Interviewer: How does a small protein grip a surface where exposed aromatic rings and greasy patches sit beside charged and hydrogen-bonding groups? That is the problem at this site on a YkgJ family cysteine cluster protein from Desulfobacterales.

The target sequence is: MVPQEIDKAKAFYDAHGSALREDQRVHELLENYRKAIARTYEAMAEEGVLKACSQCAQGPSGSCCFEGVEDWYDPVLLLINLLLDVPLPSQREIPEACFFVGQGGCKLRGRYAFCVNFLCPKLSTGTKNGKLLRTTGEELLCGWELEREIRRRIASRTGQDLSQREVRL

The starting minibinder is: MSRELEKFRRAKRYLLLQFDDIWERIKDKDPKMAEFLQKFRREIMKEYDKAEEELIKEEEEKAKQ

Computed backbone of the complex, before any changes:
Amino acid sequence: MVPQEIDKAKAFYDAHGSALREDQRVHELLENYRKAIARTYEAMAEEGVLKACSQCAQGPSGSCCFEGVEDWYDPVLLLINLLLDVPLPSQREIPEACFFVGQGGCKLRGRYAFCVNFLCPKLSTGTKNGKLLRTTGEELLCGWELEREIRRRIASRTGQDLSQREVRL
Amino acid sequence: MSRELEKFRRAKRYLLLQFDDIWERIKDKDPKMAEFLQKFRREIMKEYDKAEEELIKEEEEKAKQ
């Protein structure tokens, strides 16, 4: 359940956050991810995607951010958001919508692959975009490399094996 | 294979792994959402396959120049 996953991410951040921020390799990967997220944001702004998604989020029909998607997020991706200086919400803002969506759109910057690639019907007919998908693909890889390194370092410090699906690439 | 094509193919693999992982976690608990995820997976992979074909053609054109 997503509140428990948020608590786990905060616990990881309290225990490991300073070491992760000071590590040169993690810093490099984190900055690569920030830049990739920014490039995706710019590409989506140029295609009008951000405006359309913001308008949906302000309405009750939030077709892009439906309830239940939040259950797909795990503590490491949520930890990455904390490392990106994104606070994690303590309460659902919009009833019956994703835990992480608010009146201004998604509150997360490090988002799961589904969320990065979701193109609702309003956008799919106008979107022909090898270039957009190359951009989102770069973001996904940067996120994966960062996530893998963070999992490896936490596992090294604790002896716990966090090698879920992400290590197998 | 070019660095760009290699990166794109790795992104495709990562996307598929994430969808499969989500599907495994939810298939017994929320079958309707699992079905939706599989439909979305098929649709987005068609778009990624198209983008890959375009990238291959671009790399071939660069090699001719």

Designer: The binder lays two helices across the site. It has 65 residues, and every residue we name from 66 upward belongs to the target. All structures and binding effects here are predicted by computation, not measured. Each design is made from and compared with the current lead, initially the starting sequence.

Interviewer: Take K7A with F40L. On the first helix, K7 forms a salt bridge with target E138 and touches L141. On the second, F40 meets F114, N117 and F118.

Designer: The design ranks about level, so the lead stays. A7 loses the salt bridge, while L40 keeps F114 and finds L119. Leucine seems a passable hydrophobic substitute in this pairing.

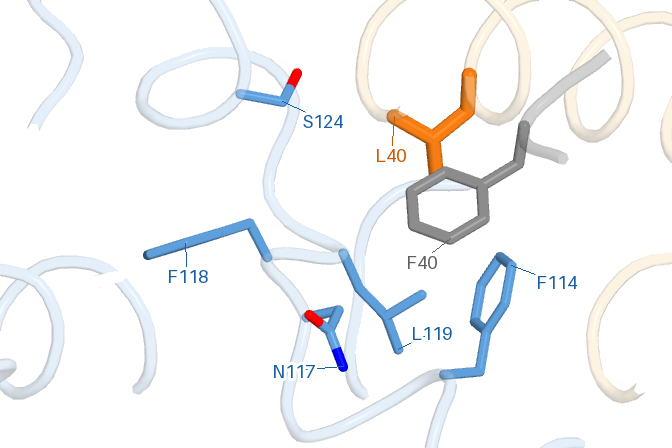
Binder F40L near target F114, N117, F118 and L119, with the old side chain gray, the new one orange and target residues blue. Each close-up shows one of several predicted models, with close polar atoms joined by dashes; the text follows the consensus of the predictions, so the two can differ.

Interviewer: What about E4K and F8W? E4 sits near the like-charged E138, and F8 rests on R134.

Designer: That pair underperforms in silico. K4 finds no steady partner, W8 touches R134 and G137, and the binder shifts, taking A11 off G137. The larger ring may disturb the helix's seating.

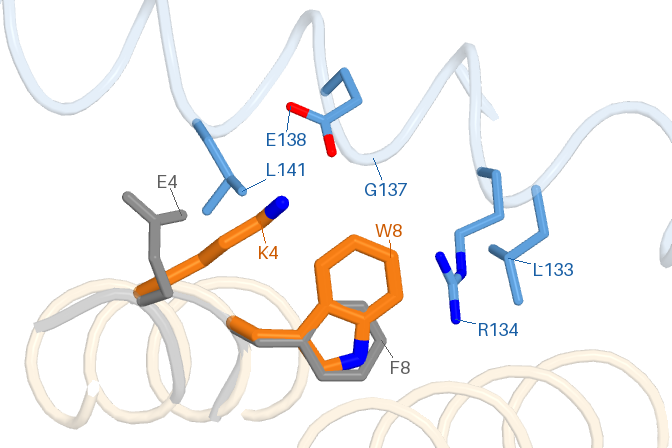
F8W and E4K near target R134, G137 and E138, with the old binder laid onto the new pose.

Interviewer: And K7N with F19V? K7 contacts E138 and L141, while F19 lies against F114.

Designer: This ranks better and becomes the current lead. N7 keeps L141, and V19 makes no lasting contact. Elsewhere, binder E4 gains a salt bridge to R134 and F36 reaches F118. Those gains may outweigh the losses, though neither replacement can be credited alone.

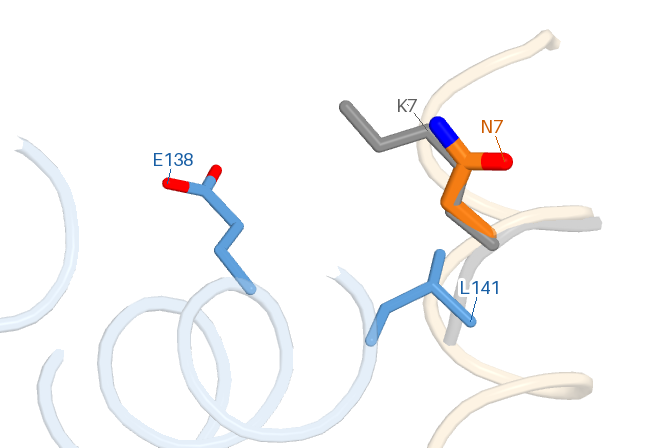
K7N beside target E138 and L141.

Interviewer: How about F8A and Y14K? F8 touches R134. Y14 nestles against L140, W144 and L169 and hydrogen-bonds to E147.

Designer: It scores far below the lead. A8 loses contact, K14 retains only W144 and L169, and the pose moves. Removing both rings probably leaves too much nonpolar surface uncovered.

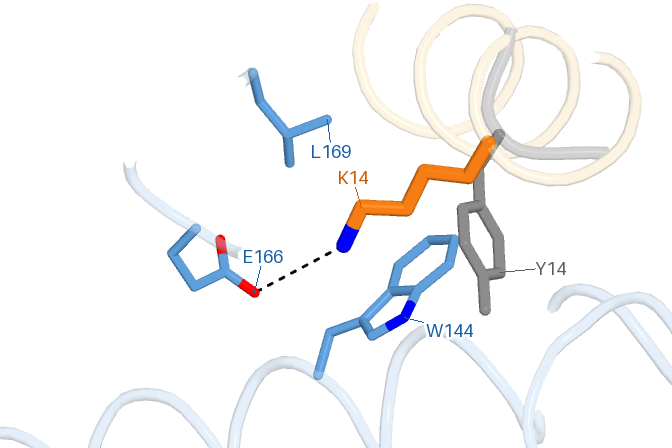
Y14K near target W144 and L169, with the old binder laid onto the new pose.

Interviewer: Consider N7Y and L37F. N7 touches L141, and L37, on the second helix, touches W72 and F114.

Designer: They are predicted to weaken binding. Y7 adds E138 and F37 keeps the same partners, but binder R25 and M33 lose their contacts with W72, and Y14 loses its hydrogen bond. The extra bulk may unsettle neighboring groups.

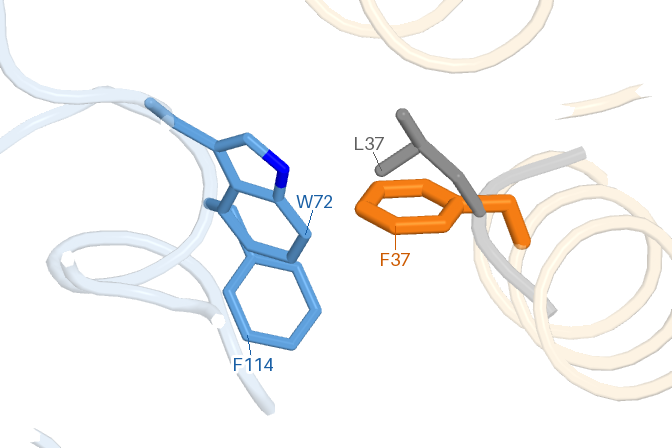
L37F beside target W72 and F114.

Interviewer: What happens with R25V and L55A? R25 hydrogen-bonds to the W72 backbone, while L55 only grazes R134.

Designer: The design ranks far worse. V25 has no stable contact, A55 still grazes R134, and binder Y48 and A51 lose their links to T136 and L133, respectively. The contacts don't explain so large a drop, since the R25 bond also disappears with K7A and F40L.

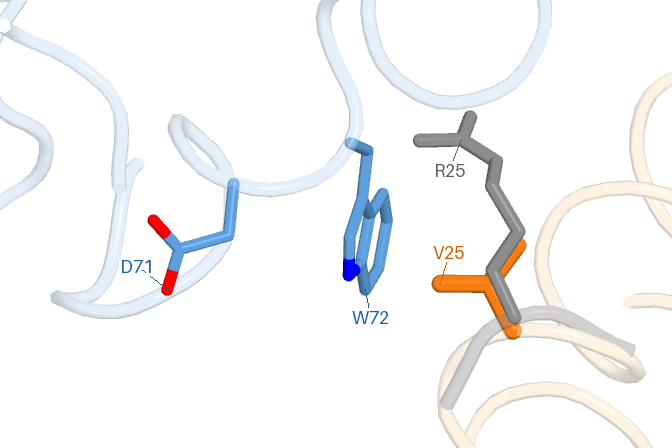
R25V beside target D71 and W72.

Interviewer: Take L17Q, V19F and L55I together. L17 rests on V167, V19 has no steady partner, and L55 skims R134.

Designer: The ranking is essentially unchanged, so none is kept. Q17 adds R168 and a hydrogen bond to the L169 backbone, F19 regains F114, and I55 settles against R134. Hydrogen bonds lost elsewhere may offset these gains.

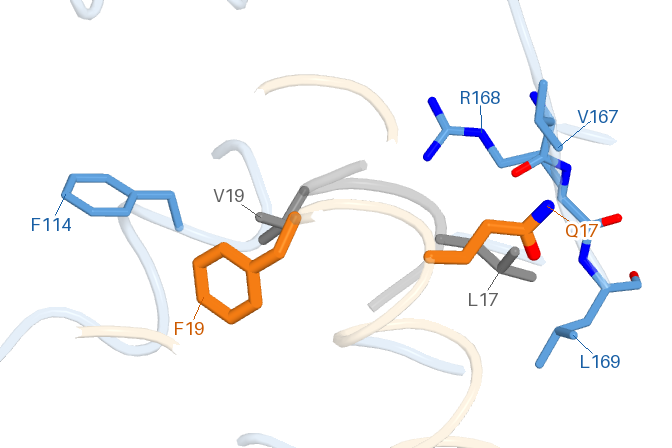
L17Q and V19F with target F114, V167, R168 and L169.

Interviewer: And F8R, I26Y and Y48F? F8 meets R134 and I26 meets W72. Y48 lies against N117 and L133, hydrogen-bonding to N117 and T136.

Designer: This one is predicted to bind more weakly. R8 bonds to the G130 backbone, Y26 stays on W72, and F48 keeps only L133. Phenylalanine lacks the hydroxyl that makes tyrosine's hydrogen bonds, which is plausibly part of the cost.

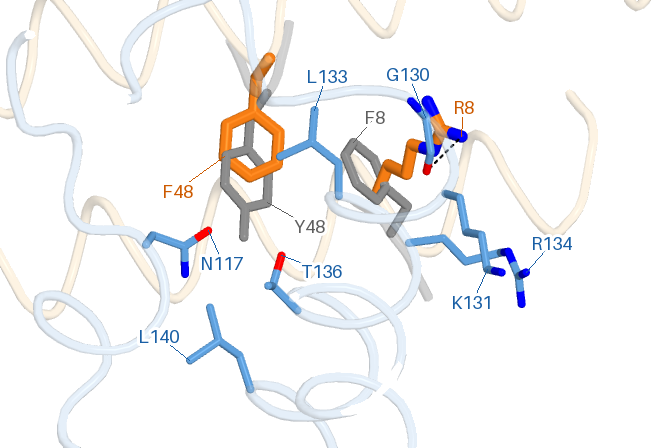
Y48F and F8R among target N117, G130, L133, R134 and T136.

Interviewer: What of E4R, Y14F and E58Q? Both glutamates form salt bridges with R134, and Y14 contacts L140, W144, E147 and L169.

Designer: It underperforms by a wide margin in silico, with no reliable placement on the target. I suspect charge contributes, because R134 loses both acidic partners and would face another arginine. The missing Y14 hydroxyl could also matter.

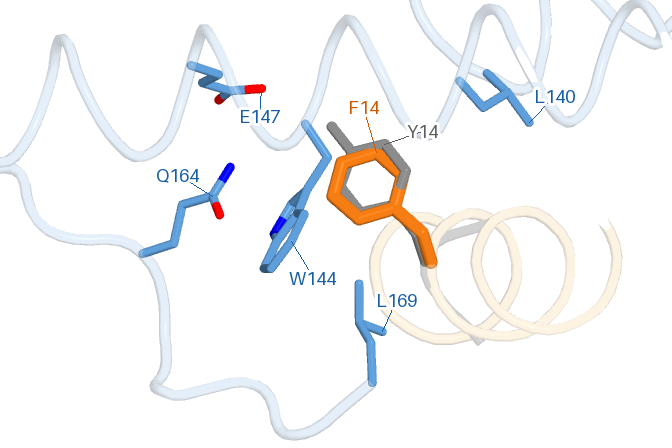
Y14F near target L140, W144, E147 and L169, with the variant laid onto the earlier design's pose.

Interviewer: How do A11H and L55Q fare? A11 sits on G137, and L55 brushes R134.

Designer: They score far below the lead, and the binding geometry is uncertain. Glycine has no side chain and lets a helix approach closely, so histidine may not fit where alanine does.

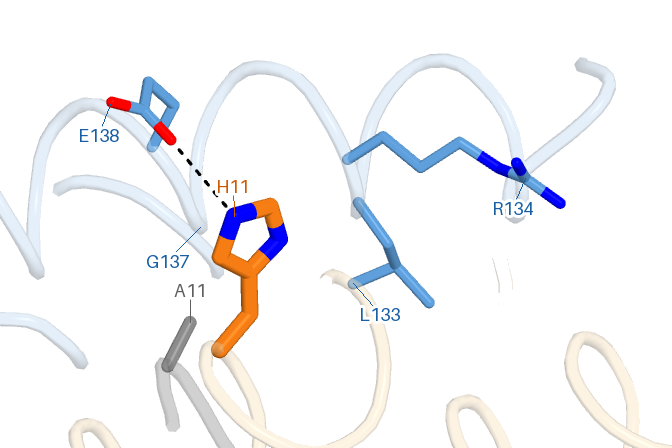
A11H near target L133, R134, G137 and E138.

Interviewer: Consider E4R, I44M and E58N. E4 and E58 pair with R134, while I44 leans on N117.

Designer: Binding is predicted to be much weaker, and no trustworthy pose emerges. Both designs that combine E4R with a neutral position 58 behave this way, which points toward the charges around R134 without isolating them.

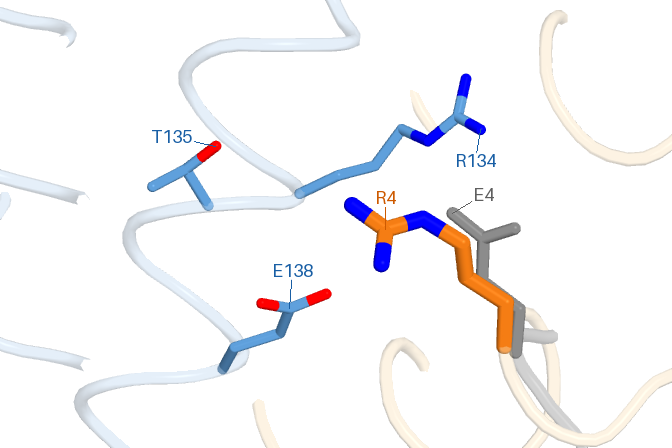
E4R near target R134 and E138, with the variant laid onto the earlier design's pose.

Interviewer: What about L15V and L55V? L15 touches A113 and L140, and L55 just reaches R134.

Designer: The design scores on a par with the lead, which stays. V15 keeps only A113, V55 rests on R134, and binder Y48 loses N117. These smaller hydrophobic side chains seem tolerated.

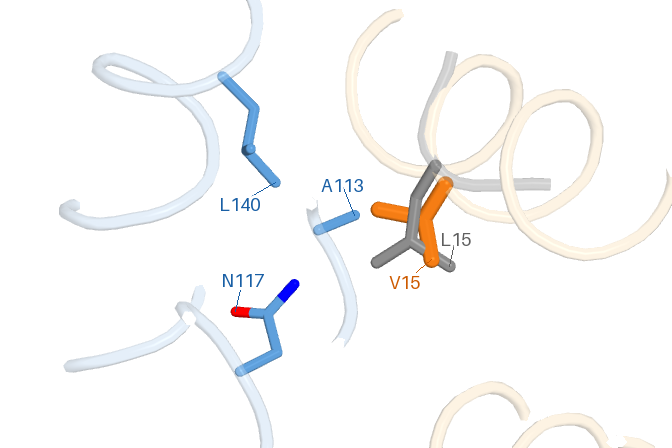
L15V beside target A113, N117 and L140.

Interviewer: And F8R, F40K and Y48W? F8 contacts R134; F40 covers F114, N117 and F118; Y48 engages N117, L133 and T136.

Designer: That ranks far worse, leaving no dependable pose to read contacts from. Burying a charged lysine against two phenylalanines is a likely penalty, but the three effects cannot be separated.

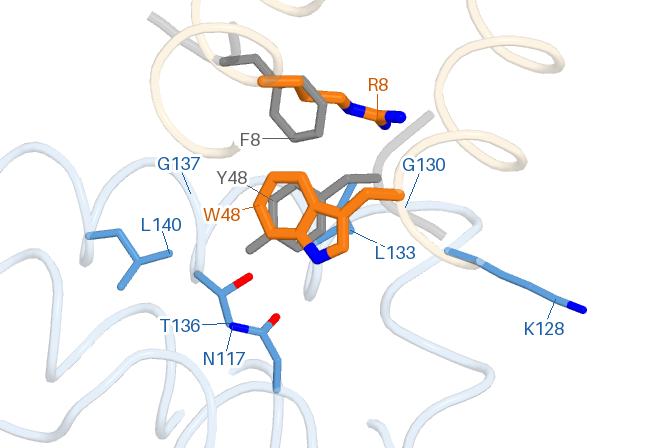
Y48W and F8R among target N117, G130, L133, T136 and L140.

Interviewer: Take F40A with E47L. F40 has those same three partners, and E47 touches K128.

Designer: The pair scores below the lead. A40 reaches only F114, and L47 hardly meets L133. A methyl group probably covers too little of the aromatic patch, whereas the earlier leucine at position 40 offers more surface.

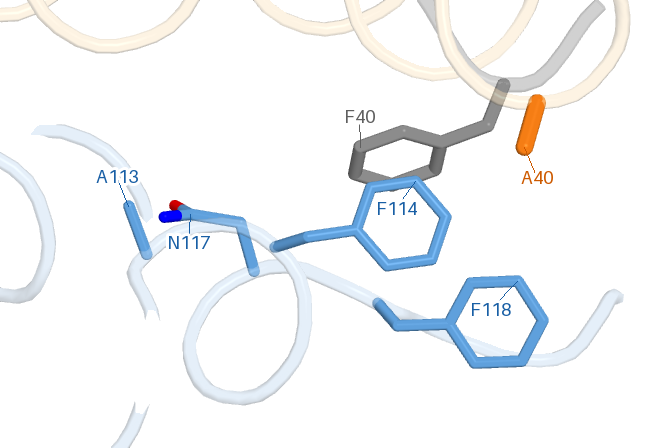
F40A beside target F114, N117 and F118.

Interviewer: How about L17Q, Y48W and L55I? L17 touches V167, Y48 contacts N117, L133 and T136, and L55 grazes R134.

Designer: This outperforms the current lead in silico, and all three carry forward. W48 hydrogen-bonds to N117, keeps L133 and extends to G137 and L140. Q17 stays on V167, and I55 rests against R134. Tryptophan offers a broader ring while retaining a hydrogen-bond donor. It is the likeliest contributor, since the other two give no gain alongside V19F, though that comparison doesn't isolate it.

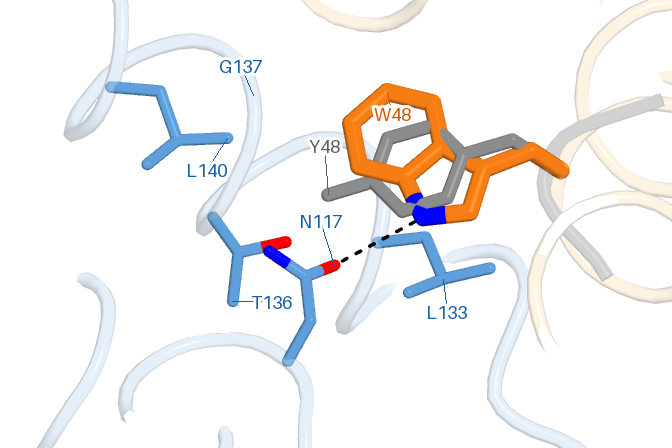
Y48W among target N117, L133, T136, G137 and L140.

Interviewer: What do R10Y and V19M do? R10 lies on L141, and V19 has only a glancing contact with Y112.

Designer: Together they are predicted to weaken binding. Y10 spreads over L141, W144, V167 and L169, while M19 finds no regular partner. The contacts don't account for this result.

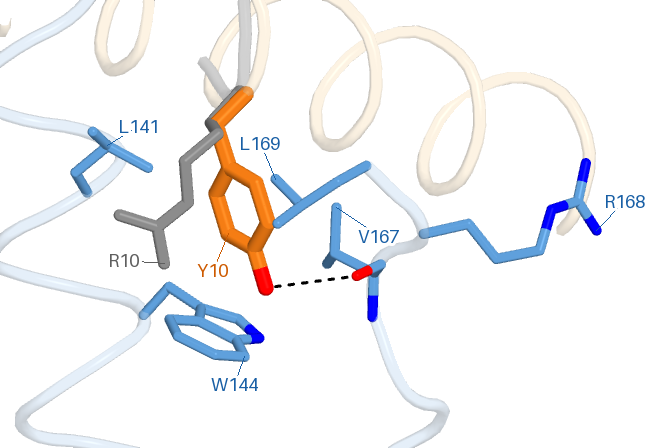
R10Y near target L141, W144, V167 and L169.

Interviewer: Consider A11F, R25V and M33V. A11 sits against G137 and L141, R25 brushes D71 and W72, and M33 touches F66 and W72.

Designer: The design ranks far worse and cannot be placed with confidence. As with histidine, a ring at position 11 probably crowds the target helix, although both designs carry other replacements.

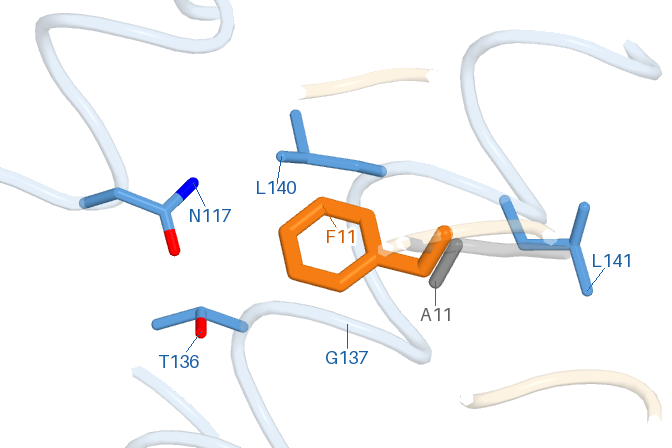
A11F near target G137, L140 and L141.

Interviewer: And Q18K with I44S? Q18 lies against Y112 and A113, hydrogen-bonding to Y112 through both backbone and side chain. I44 rests on N117.

Designer: This is predicted to bind more tightly and becomes the current lead. K18 keeps the packing and the backbone bond, while S44 hydrogen-bonds to N117. Binder W48 adds T136, and L37 trades W72 for F114. A small hydroxyl side chain may suit the N117 amide better than a hydrocarbon does, but the gain belongs to the pair.

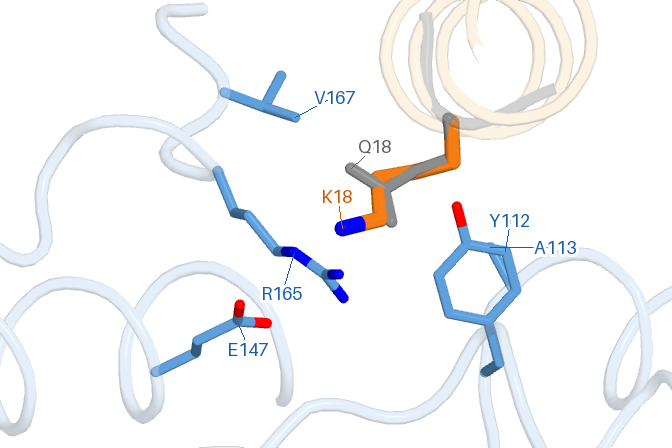
Q18K near target Y112, A113 and E147.

Interviewer: Which design is best overall?

Designer: That one, which carries K7N, L17Q, Q18K, F19V, I44S, Y48W and L55I. It ranks far better than the start, and its interface is predicted with confidence.

Its sequence is: MSRELENFRRAKRYLLQKVDDIWERIKDKDPKMAEFLQKFRRESMKEWDKAEEEIIKEEEEKAKQ

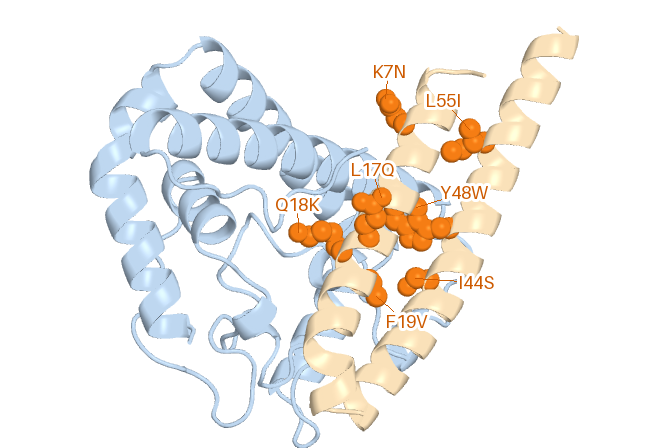
The whole final complex, with the target pale blue, the binder pale orange and side chains that differ from the start as orange spheres.

Interviewer: So what does this target want from a binder?

Designer: The replacements come in groups, so each preference is an inference. The predictions favor a broad hydrophobic face with well-placed polar partners. On the binder's first helix, that means an aromatic Y14 against target L140, W144 and L169, F8 beside L133 and R134, and a small A11 over G137. Binder I22, M33, F36, L37 and F40 cover the target's aromatic cluster of F66, W72, Y112, F114 and F118, with a sizeable nonpolar side chain preferred at position 40.

Around target N117, the predictions favor hydrogen-bonding groups: a small serine at binder position 44 and a tryptophan at 48, which also supplies packing. At target R134, they favor keeping the binder's acidic E4 and E58. Positions 15, 17 and 55 appear to accept some variation.

They disfavor designs with a ring at position 11, lysine at 14 or 40, alanine at 40, or positive charge at 4, especially when the acid at 58 is also gone. Nor do they reward contact for its own sake, since designs with tyrosine at 7 or 10 touch more of the target at those positions and still rank worse.